Q: How does a small protein grip a site where acidic and basic side chains crowd together on helices, beside a loop rich in lysine and proline? That is the problem on this animal D-aminoacyl-tRNA deacylase.

The target sequence is: MRAVVQRVLKGSVSAEGETVGSIGEGLAVLLGISRDDDHTDSDYVIRKLLTLKLFGENDKRWQKSAKEAGHELLIISQFTLCHTFKGTKPDFHQSMGADQSKPFFEEFIERLKKEYAADKIQTGKFGSHMEIDLKLDGPVTLVIDSPAKQQKNPKPDESK

The starting minibinder, 85 residues long, is: GYIVEKTVRQDGYTIDARLYFYKEDDEEKASGIDEAYRPDNNDEDDYEEGYSKAYPISDDEWEVRFTLYDTGKQFTYTVRRDDSR

Here is the predicted structure of the unmutated complex.
């Protein structure tokens, strides 16, 4: 699972000429769900979104998390984050298929609302063409990759 | 779904467990991220992370397998339905 996270002063998303999600201060998040993701990948990304200290306090940087500051989160599904390249051609076969990824994304949002607050979480329209408007704060941009799962004493070539 | 939190001591670690319980295909399942503190650690922000999955033992009890991301070291502990933080 990959998340592109941007600190914002405000953000909105529209689909088919309608605003479908809007936040003030907080995080705008593009979320890529991989074909092999499970709930432990969601656990990791949700924990980082809520607990990473990305906001300042008293003219000091990196003091408060989004949850501690009471900030909003705009979460938008973005399958293109699960890309590889074949020369100049992008390939998205590692992305979870739409029939599976939509309910997976909906559960991710439900967990995030439960672990934080329902009124602090906004989303786009899954599977639609969307227009996103962000006022970046900083900027501050992170890429969060859920870790590969390992066993004790991992082997270098367990890529099979 | 609901959250169960538990502190576990095992192999000299203090483990702050946080499990999310959910229903999938009419089965109750759980997963989470745990934080493991070494016994000589005096820094609250210096912990090892890993992932956890719960496996049913009975109607009220689960075996939890917690695996560290960095090393693959595994811890096993139990949680009960009436356990909470």
């Amino acid at each position: 699972m990959r998340a592109v996270v941007q600190r914002v002063l405000k953000g909105s998303v529209s689909a088919e000429g309608e605003t479908v999600g809007s936040i003030g201060e907080g995080l705008a998040v593009l979320l890529g769900i991989s074909r092999d993701d499970d709930h432990t990948d969601s656990d990791y990304v949700i924990r980082k979104l809520l607990t990473l200290k990305l906001f300042g306090e008293n003219d000091k940087r990196w003091q408060k998390s989004a949850k501690e500051a009471g900030h909003e989160l705009l979460i938008i599904s973005q399958f293109t984050l699960c890309h590889t390249f074949k020369g100049t051609k992008p390939d998205f076969h590692q992305s979870m298929g739409a029939d599976q990824s939509k309910p997976f994304f909906e559960e991710f949002i439900e967990r995030l609302k439960k672990e934080y607050a329902a009124d602090k979480i906004q989303t786009g329209k899954f599977g639609s063409h969307m227009e996103i408007d962000l006022k970046l704060d900083g900027p501050v941009t992170l890429v969060i990759d859920s870790p590969a799962k390992q066993q004790k004493n991992p082997k270098p070539d367990e890529s099979k | 779904g609901y959250i169960v939190e538990k502190t576990v001591r095992q192999d000299g670690y203090t483990i702050d467990a946080r499990l999310y319980f959910y229903k999938e295909d009419d089965e109750e399942k759980a997963s989470g991220i745990d934080e493991a503190y070494r016994p000589d650690n005096n820094d609250e922000d210096d912990y090892e992370e890993g992932y956890s999955k719960a496996y049913p033992i009975s109607d009220d009890e689960w075996e939890v397998r917690f695996t560290l991301y960095d090393t693959g070291k595994q811890f096993t502990y139990t949680v009960r339905r009436d356990d909470s933080r």

A: Every structure and binding outcome here is computed, not measured. The binder starts with its strands against the target's helices. Binder I33 rests on target D43 and Y44, while binder R18, E35, E49 and K53 form salt bridges with target E115, R47, K48 and D38, respectively.

Q: Would ordering R38→Y give me a better binder than I have now?

A: Yes, it is predicted to be better, and it becomes the current lead. Neither arginine nor tyrosine at this binder loop position keeps a steady contact with the target. Elsewhere, binder D70 loses its backbone hydrogen bond to target Q150. The contacts don't explain the gain.

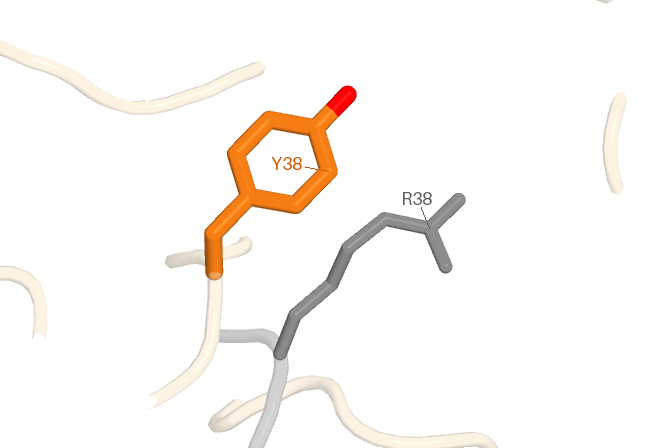
R38→Y is shown with the old side chain gray and the new one orange; target residues, blue in close-ups, are too distant to appear here. Only one of the repeated predictions is pictured each time, with dashes for its possible hydrogen bonds; the text goes by what most predictions agree on, which may be fewer bonds.

Q: Is a mutant combining S31→K, G32→D and Y55→L worth synthesizing for tighter binding?

A: No, it is expected to bind far worse, and it cannot be placed reliably on the target. In the current lead, the S31 side chain and G32 backbone on strand 3 both hydrogen-bond to target D43, while Y55 on strand 4 has no steady contact. A long lysine may crowd that spot and an aspartate may repel D43, but no single mutation can be blamed.

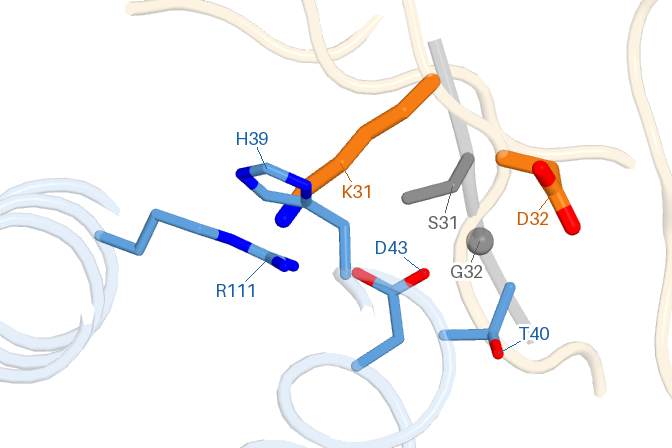
S31→K and G32→D are shown near target H39, T40, D43 and R111, with the mutant laid onto the earlier design's pose.

Q: If Y22→Q were the only difference from the current lead, would binding remain the same?

A: No, predicted binding decreases. Binder Y22, on strand 2, lies against target H39 and hydrogen-bonds to it. With glutamine, no dependable binding arrangement emerges. Glutamine can still make hydrogen bonds, so the missing ring surface may be what matters.

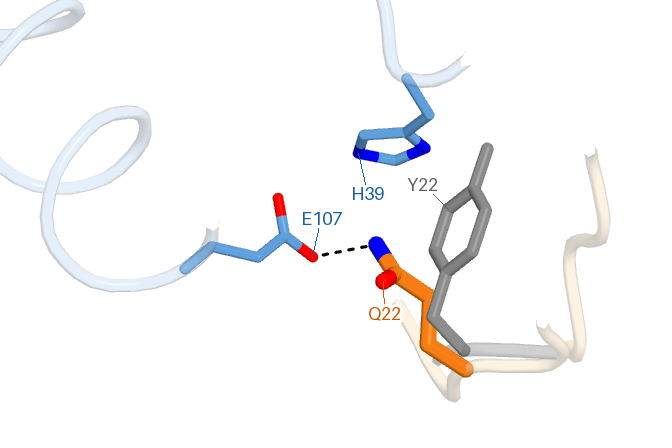
Y22→Q is shown beside target H39 and E107.

Q: Would R65→V give me a better binder?

A: No, the prediction is an equivalent one, so R65 stays. Neither residue at this strand 5 position holds a steady target contact in this comparison. Binder Y20 gains a hydrogen bond to target E107, without evident benefit.

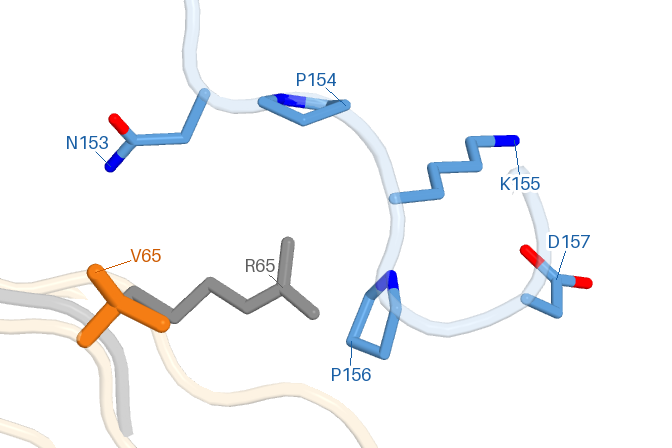
R65→V is shown with the target stretch from N153 to D157.

Q: Is it worth making R18→H, D34→S and K53→Y together?

A: Yes, likely so: modelled binding improves, and all three enter the current lead. On strand 2, binder R18 pairs with target E115 but sits near the like charge of target R47. Histidine hydrogen-bonds to E115 instead and, being mostly neutral, may ease that repulsion. Binder position 34, on strand 3, has no steady contact either way.

On strand 4, binder K53 pairs with target D38 and touches T40. Tyrosine hydrogen-bonds to D38 and spreads across target D38, T40, N153 and P154. Binder Y20 and Y55 also gain hydrogen bonds to target E107 and N153, respectively, while binder Y22 loses its bond to target H39. This mutant alone cannot apportion the credit.

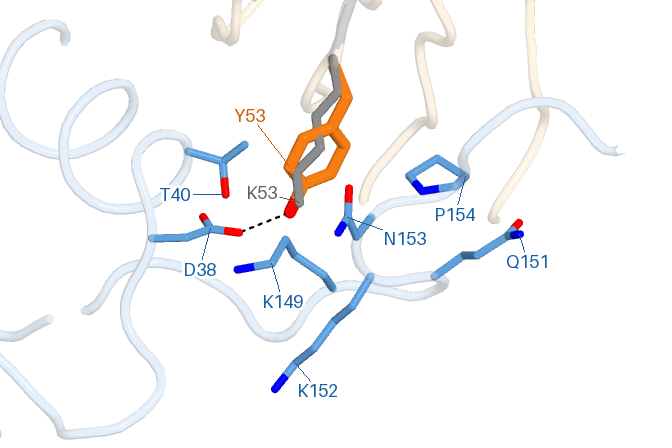
K53→Y is shown among target D38, T40, K149 and Q151 to P154.

Q: Would binding stay the same with just Y53→R?

A: No, it is predicted to fall sharply. Arginine forms a salt bridge with target D38 and still touches T40, but it gives up N153 and P154 and brings its charge near target K149. Binder Y55 loses its hydrogen bond to N153, though binder Y22 regains one to target H39. A salt bridge seems a poor substitute for the ring's broad contact.

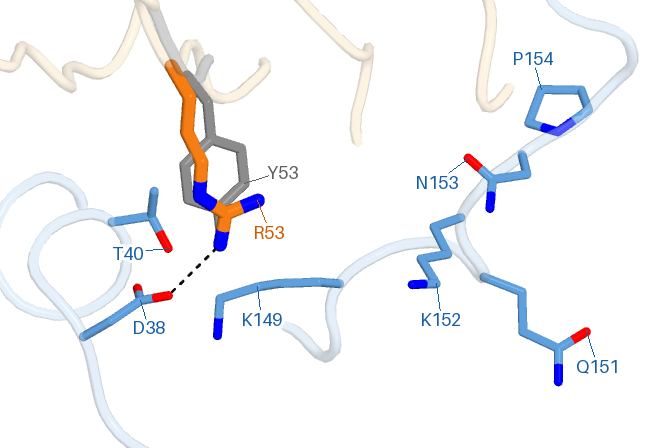
Y53→R is shown among target D38, T40, K149 and Q151 to P154.

Q: Would I get a better binder by ordering S31→T?

A: Yes, according to the prediction, and T31 joins the current lead. Serine touches target H39 and hydrogen-bonds to D43. Threonine keeps both contacts, reaches target T40 and adds a hydrogen bond to R111. Its extra methyl group may fill a small gap while preserving the hydroxyl. Binder H18, Y20 and Y22 also settle against target E115, K114 and R111, respectively.

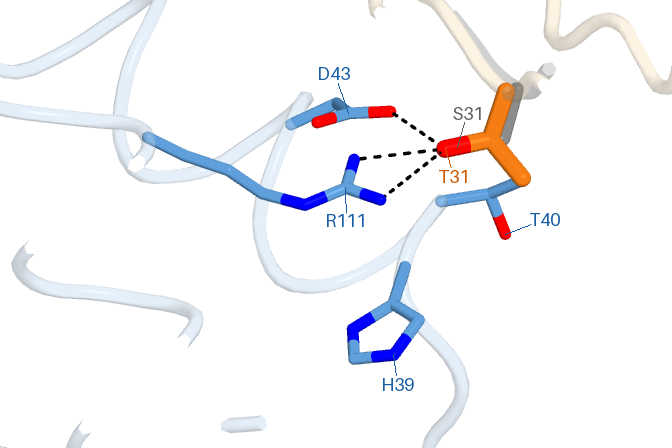
S31→T is shown with target H39, T40, D43 and R111.

Q: With T31 in place, is Y53→R worth synthesizing?

A: No, it is again expected to bind far worse. Here the tyrosine also touches target K152 and hydrogen-bonds to the N153 backbone. Arginine offers only the D38 salt bridge and the T40 contact, with target K149 close enough to repel it. Binder Y20 loses target K114, and binder Y22 and T31 lose target R111, suggesting that the effect spreads across the sheet.

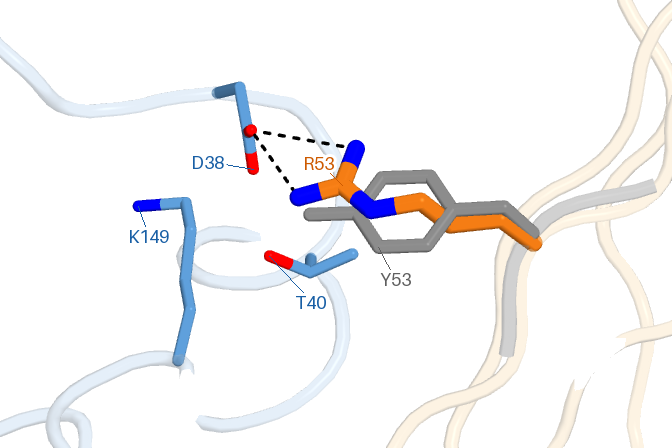
Y53→R is shown near target D38, T40 and K149, with the old binder laid onto the new pose.

Q: If Y20→M, E49→P and Q74→L were the only differences, would binding hold steady?

A: No, computed binding drops steeply, and the binder's placement becomes uncertain. In the current lead, Y20 on strand 2 lies against target R111 and K114, E49 on strand 4 pairs with target K48, and Q74 on strand 6 grazes target Q151. Proline removes a charge and could distort its strand, but the three effects cannot be separated.

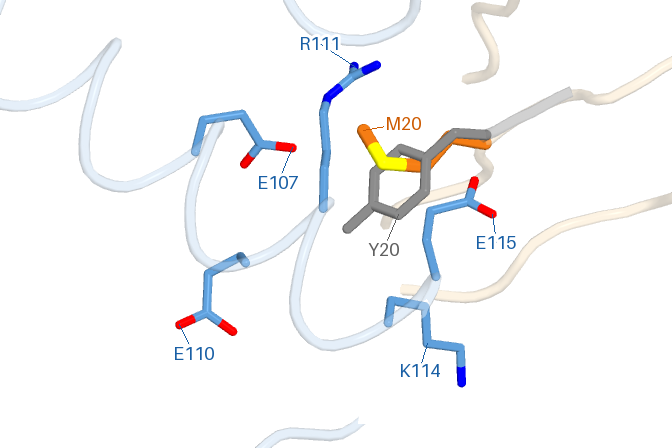
Y20→M is shown near target E107, E110, R111, K114 and E115, with the mutant laid onto the earlier design's pose.

Q: Would ordering T31→Q improve on what I have?

A: No, it gives a far worse predicted binder, with no trustworthy fit to the target. Threonine nestles against target H39 and T40 while hydrogen-bonding to D43 and R111. Glutamine is polar too, but is probably too long for so close an approach.

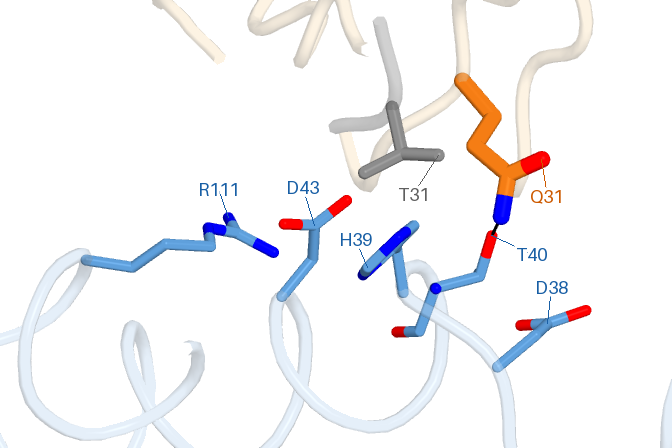
T31→Q is shown with target D38, H39, T40, D43 and R111.

Q: Is Y51→S worth making if I want tighter binding?

A: No, the modelled binding is far worse. Binder Y51, on strand 4, lies against target T40 and K149 and hydrogen-bonds to the backbone of Q150 and Q151. Serine only brushes target N153, and the binder shifts: its H18 moves from target E115 to R47, and its Y20 leaves target K114 and meets H39. The ring probably supplies both contact surface and the reach its hydroxyl needs.

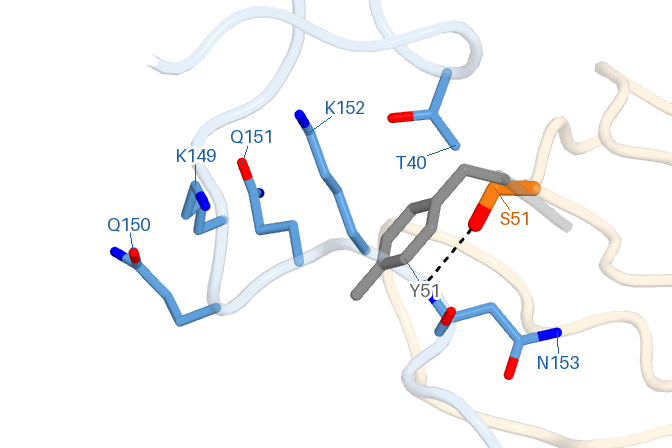
Y51→S is shown with target T40 and K149 to N153.

Q: Would Y53→K alone leave binding unchanged?

A: No, a large decrease is predicted. The original lysine pairs with target D38 and touches T40, but lacks tyrosine's contacts with K152, N153 and P154. Binder H18, Y20 and Y22 lose packing contacts too, although Y22 gains a hydrogen bond to target H39. This reversal isolates position 53 and supports a real contribution from its tyrosine.

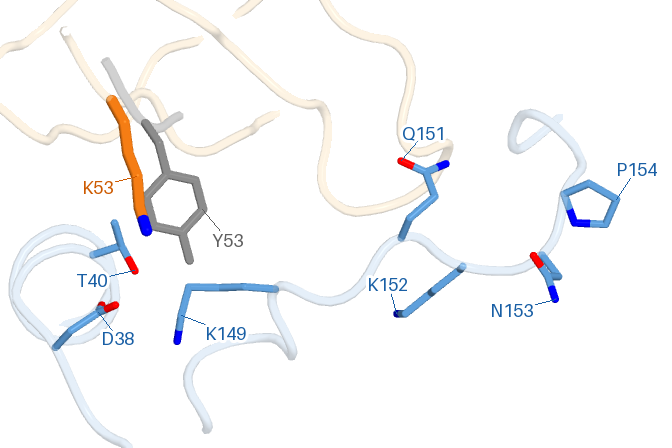
Y53→K is shown among target D38, T40, K149 and Q151 to P154.

Q: Would Q74→S get me a better binder?

A: No, it is predicted to be far worse. Binder Q74 makes only glancing contact with target Q151, and serine has no steady partner. Binder H18, Y20 and Y22 lose their packing against target E115, K114 and R111, while Y20 gains contact with E107. Glutamine's reach may help seat the binder, but its slight contact doesn't explain so large a loss.

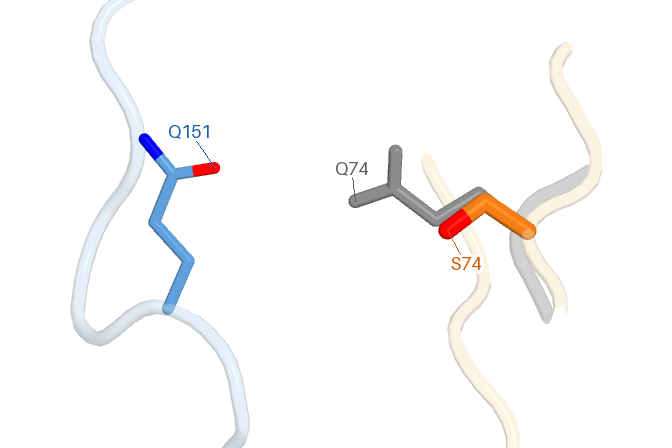
Q74→S is shown beside target Q151.

Q: Is the E35→D mutant worth synthesizing?

A: Yes, likely worth it: predicted binding improves, and D35 goes into the current lead. This strand 3 position keeps its salt bridge to target R47, and binder E49 now pairs with R47 as well as target K48. The shorter acid may let the arginine sit where both carboxylates can reach it.

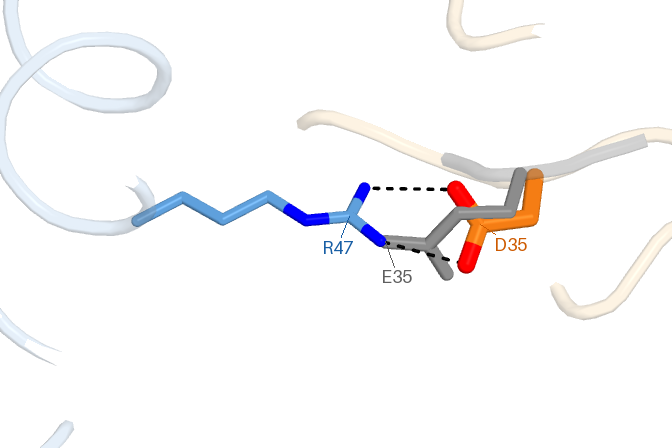
E35→D is shown beside target R47.

Q: If T31→S were now the only difference, would binding remain the same?

A: Yes, it is expected to stay about the same, so T31 is kept. Serine retains the hydrogen bonds to target D43 and R111 but loses the packing against H39 and T40, and binder Y55 loses contact with target K155. Threonine's earlier advantage seems to depend on the surrounding design; here a small hydroxyl-bearing side chain appears sufficient.

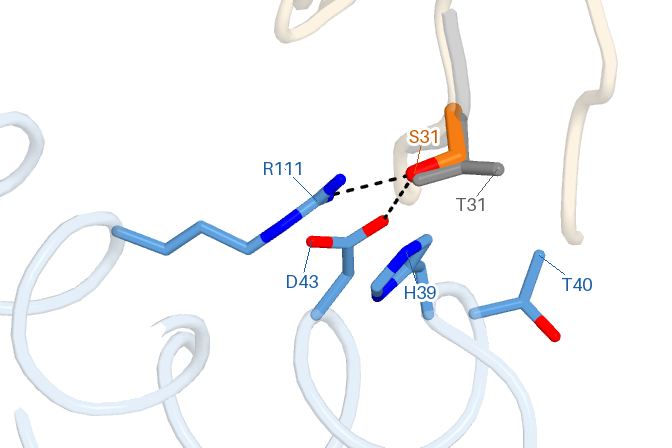
T31→S is shown with target H39, T40, D43 and R111.

Q: Would ordering H18→R give me a better binder?

A: No, a far worse one is predicted. Histidine both hydrogen-bonds to target E115 and rests against it, whereas arginine offers a salt bridge alone. Binder Y20 loses target K114, and binder Y22 and T31 lose target R111. New hydrogen bonds from binder Y20 to target E107 and from binder Y55 to the target P154 backbone don't compensate. The compact ring probably lets the sheet sit better.

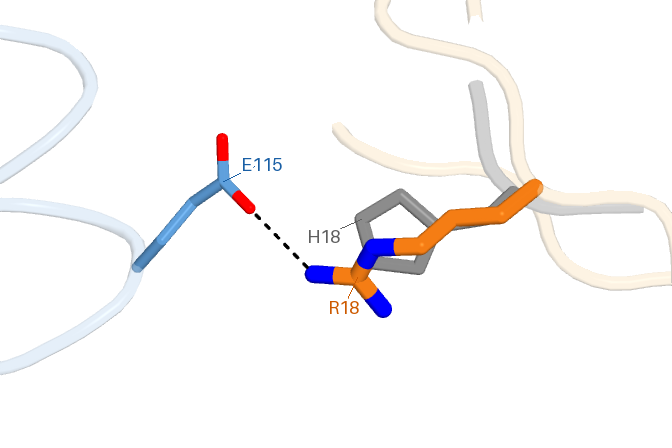
H18→R is shown beside target E115.

Q: Is E49→T worth making for tighter binding?

A: No, it is expected to bind worse. Binder E49 forms salt bridges with target R47 and K48, while the short, neutral threonine merely skims R47. The lost charge pairing is the likely cause. Binder Y55 also loses its hydrogen bond to target N153, and binder R65 loses a contact it has by now made with target P154.

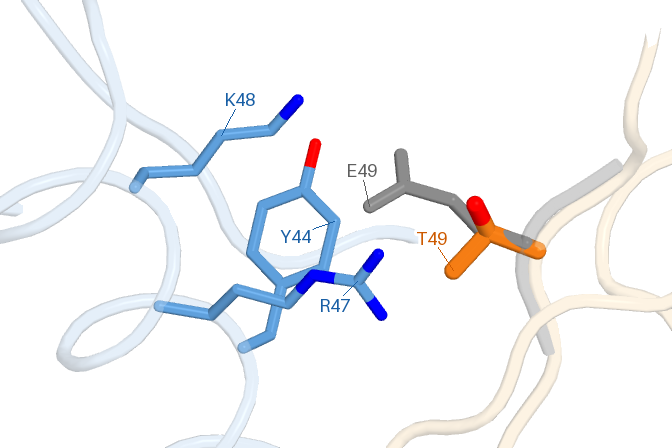
E49→T is shown with target Y44, R47 and K48.

Q: Which design comes out best overall?

A: The one carrying R18→H, S31→T, D34→S, E35→D, R38→Y and K53→Y. It is predicted to bind far better than the start, with a confidently modelled interface.

Its sequence is: GYIVEKTVRQDGYTIDAHLYFYKEDDEEKATGISDAYYPDNNDEDDYEEGYSYAYPISDDEWEVRFTLYDTGKQFTYTVRRDDSR

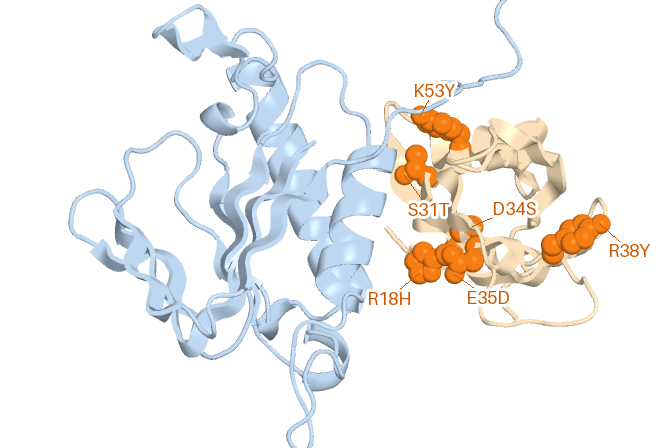
The whole final complex is shown with the target pale blue, the binder pale orange and side chains that differ from the start as orange spheres.

Q: So what does this target want from a binder?

A: The predictions favor tyrosines at binder positions 51 and 53, spanning from target T40 to the loop at K149 to P154. Along the helices, they favor a ring at binder 22 against target H39, histidine at binder 18 against target E115, and threonine or serine at binder 31 between target D43 and R111. Target R47 and K48 are best met by acids, aspartate at binder 35 and glutamate at 49. Binder Q74 and Y38 are favored too, for less clear reasons.

They disfavor long basic side chains at binder 18 and 53, even though these form salt bridges. They also weigh against glutamine at 22 or 31, serine at 51 or 74, and removing the charge at 49.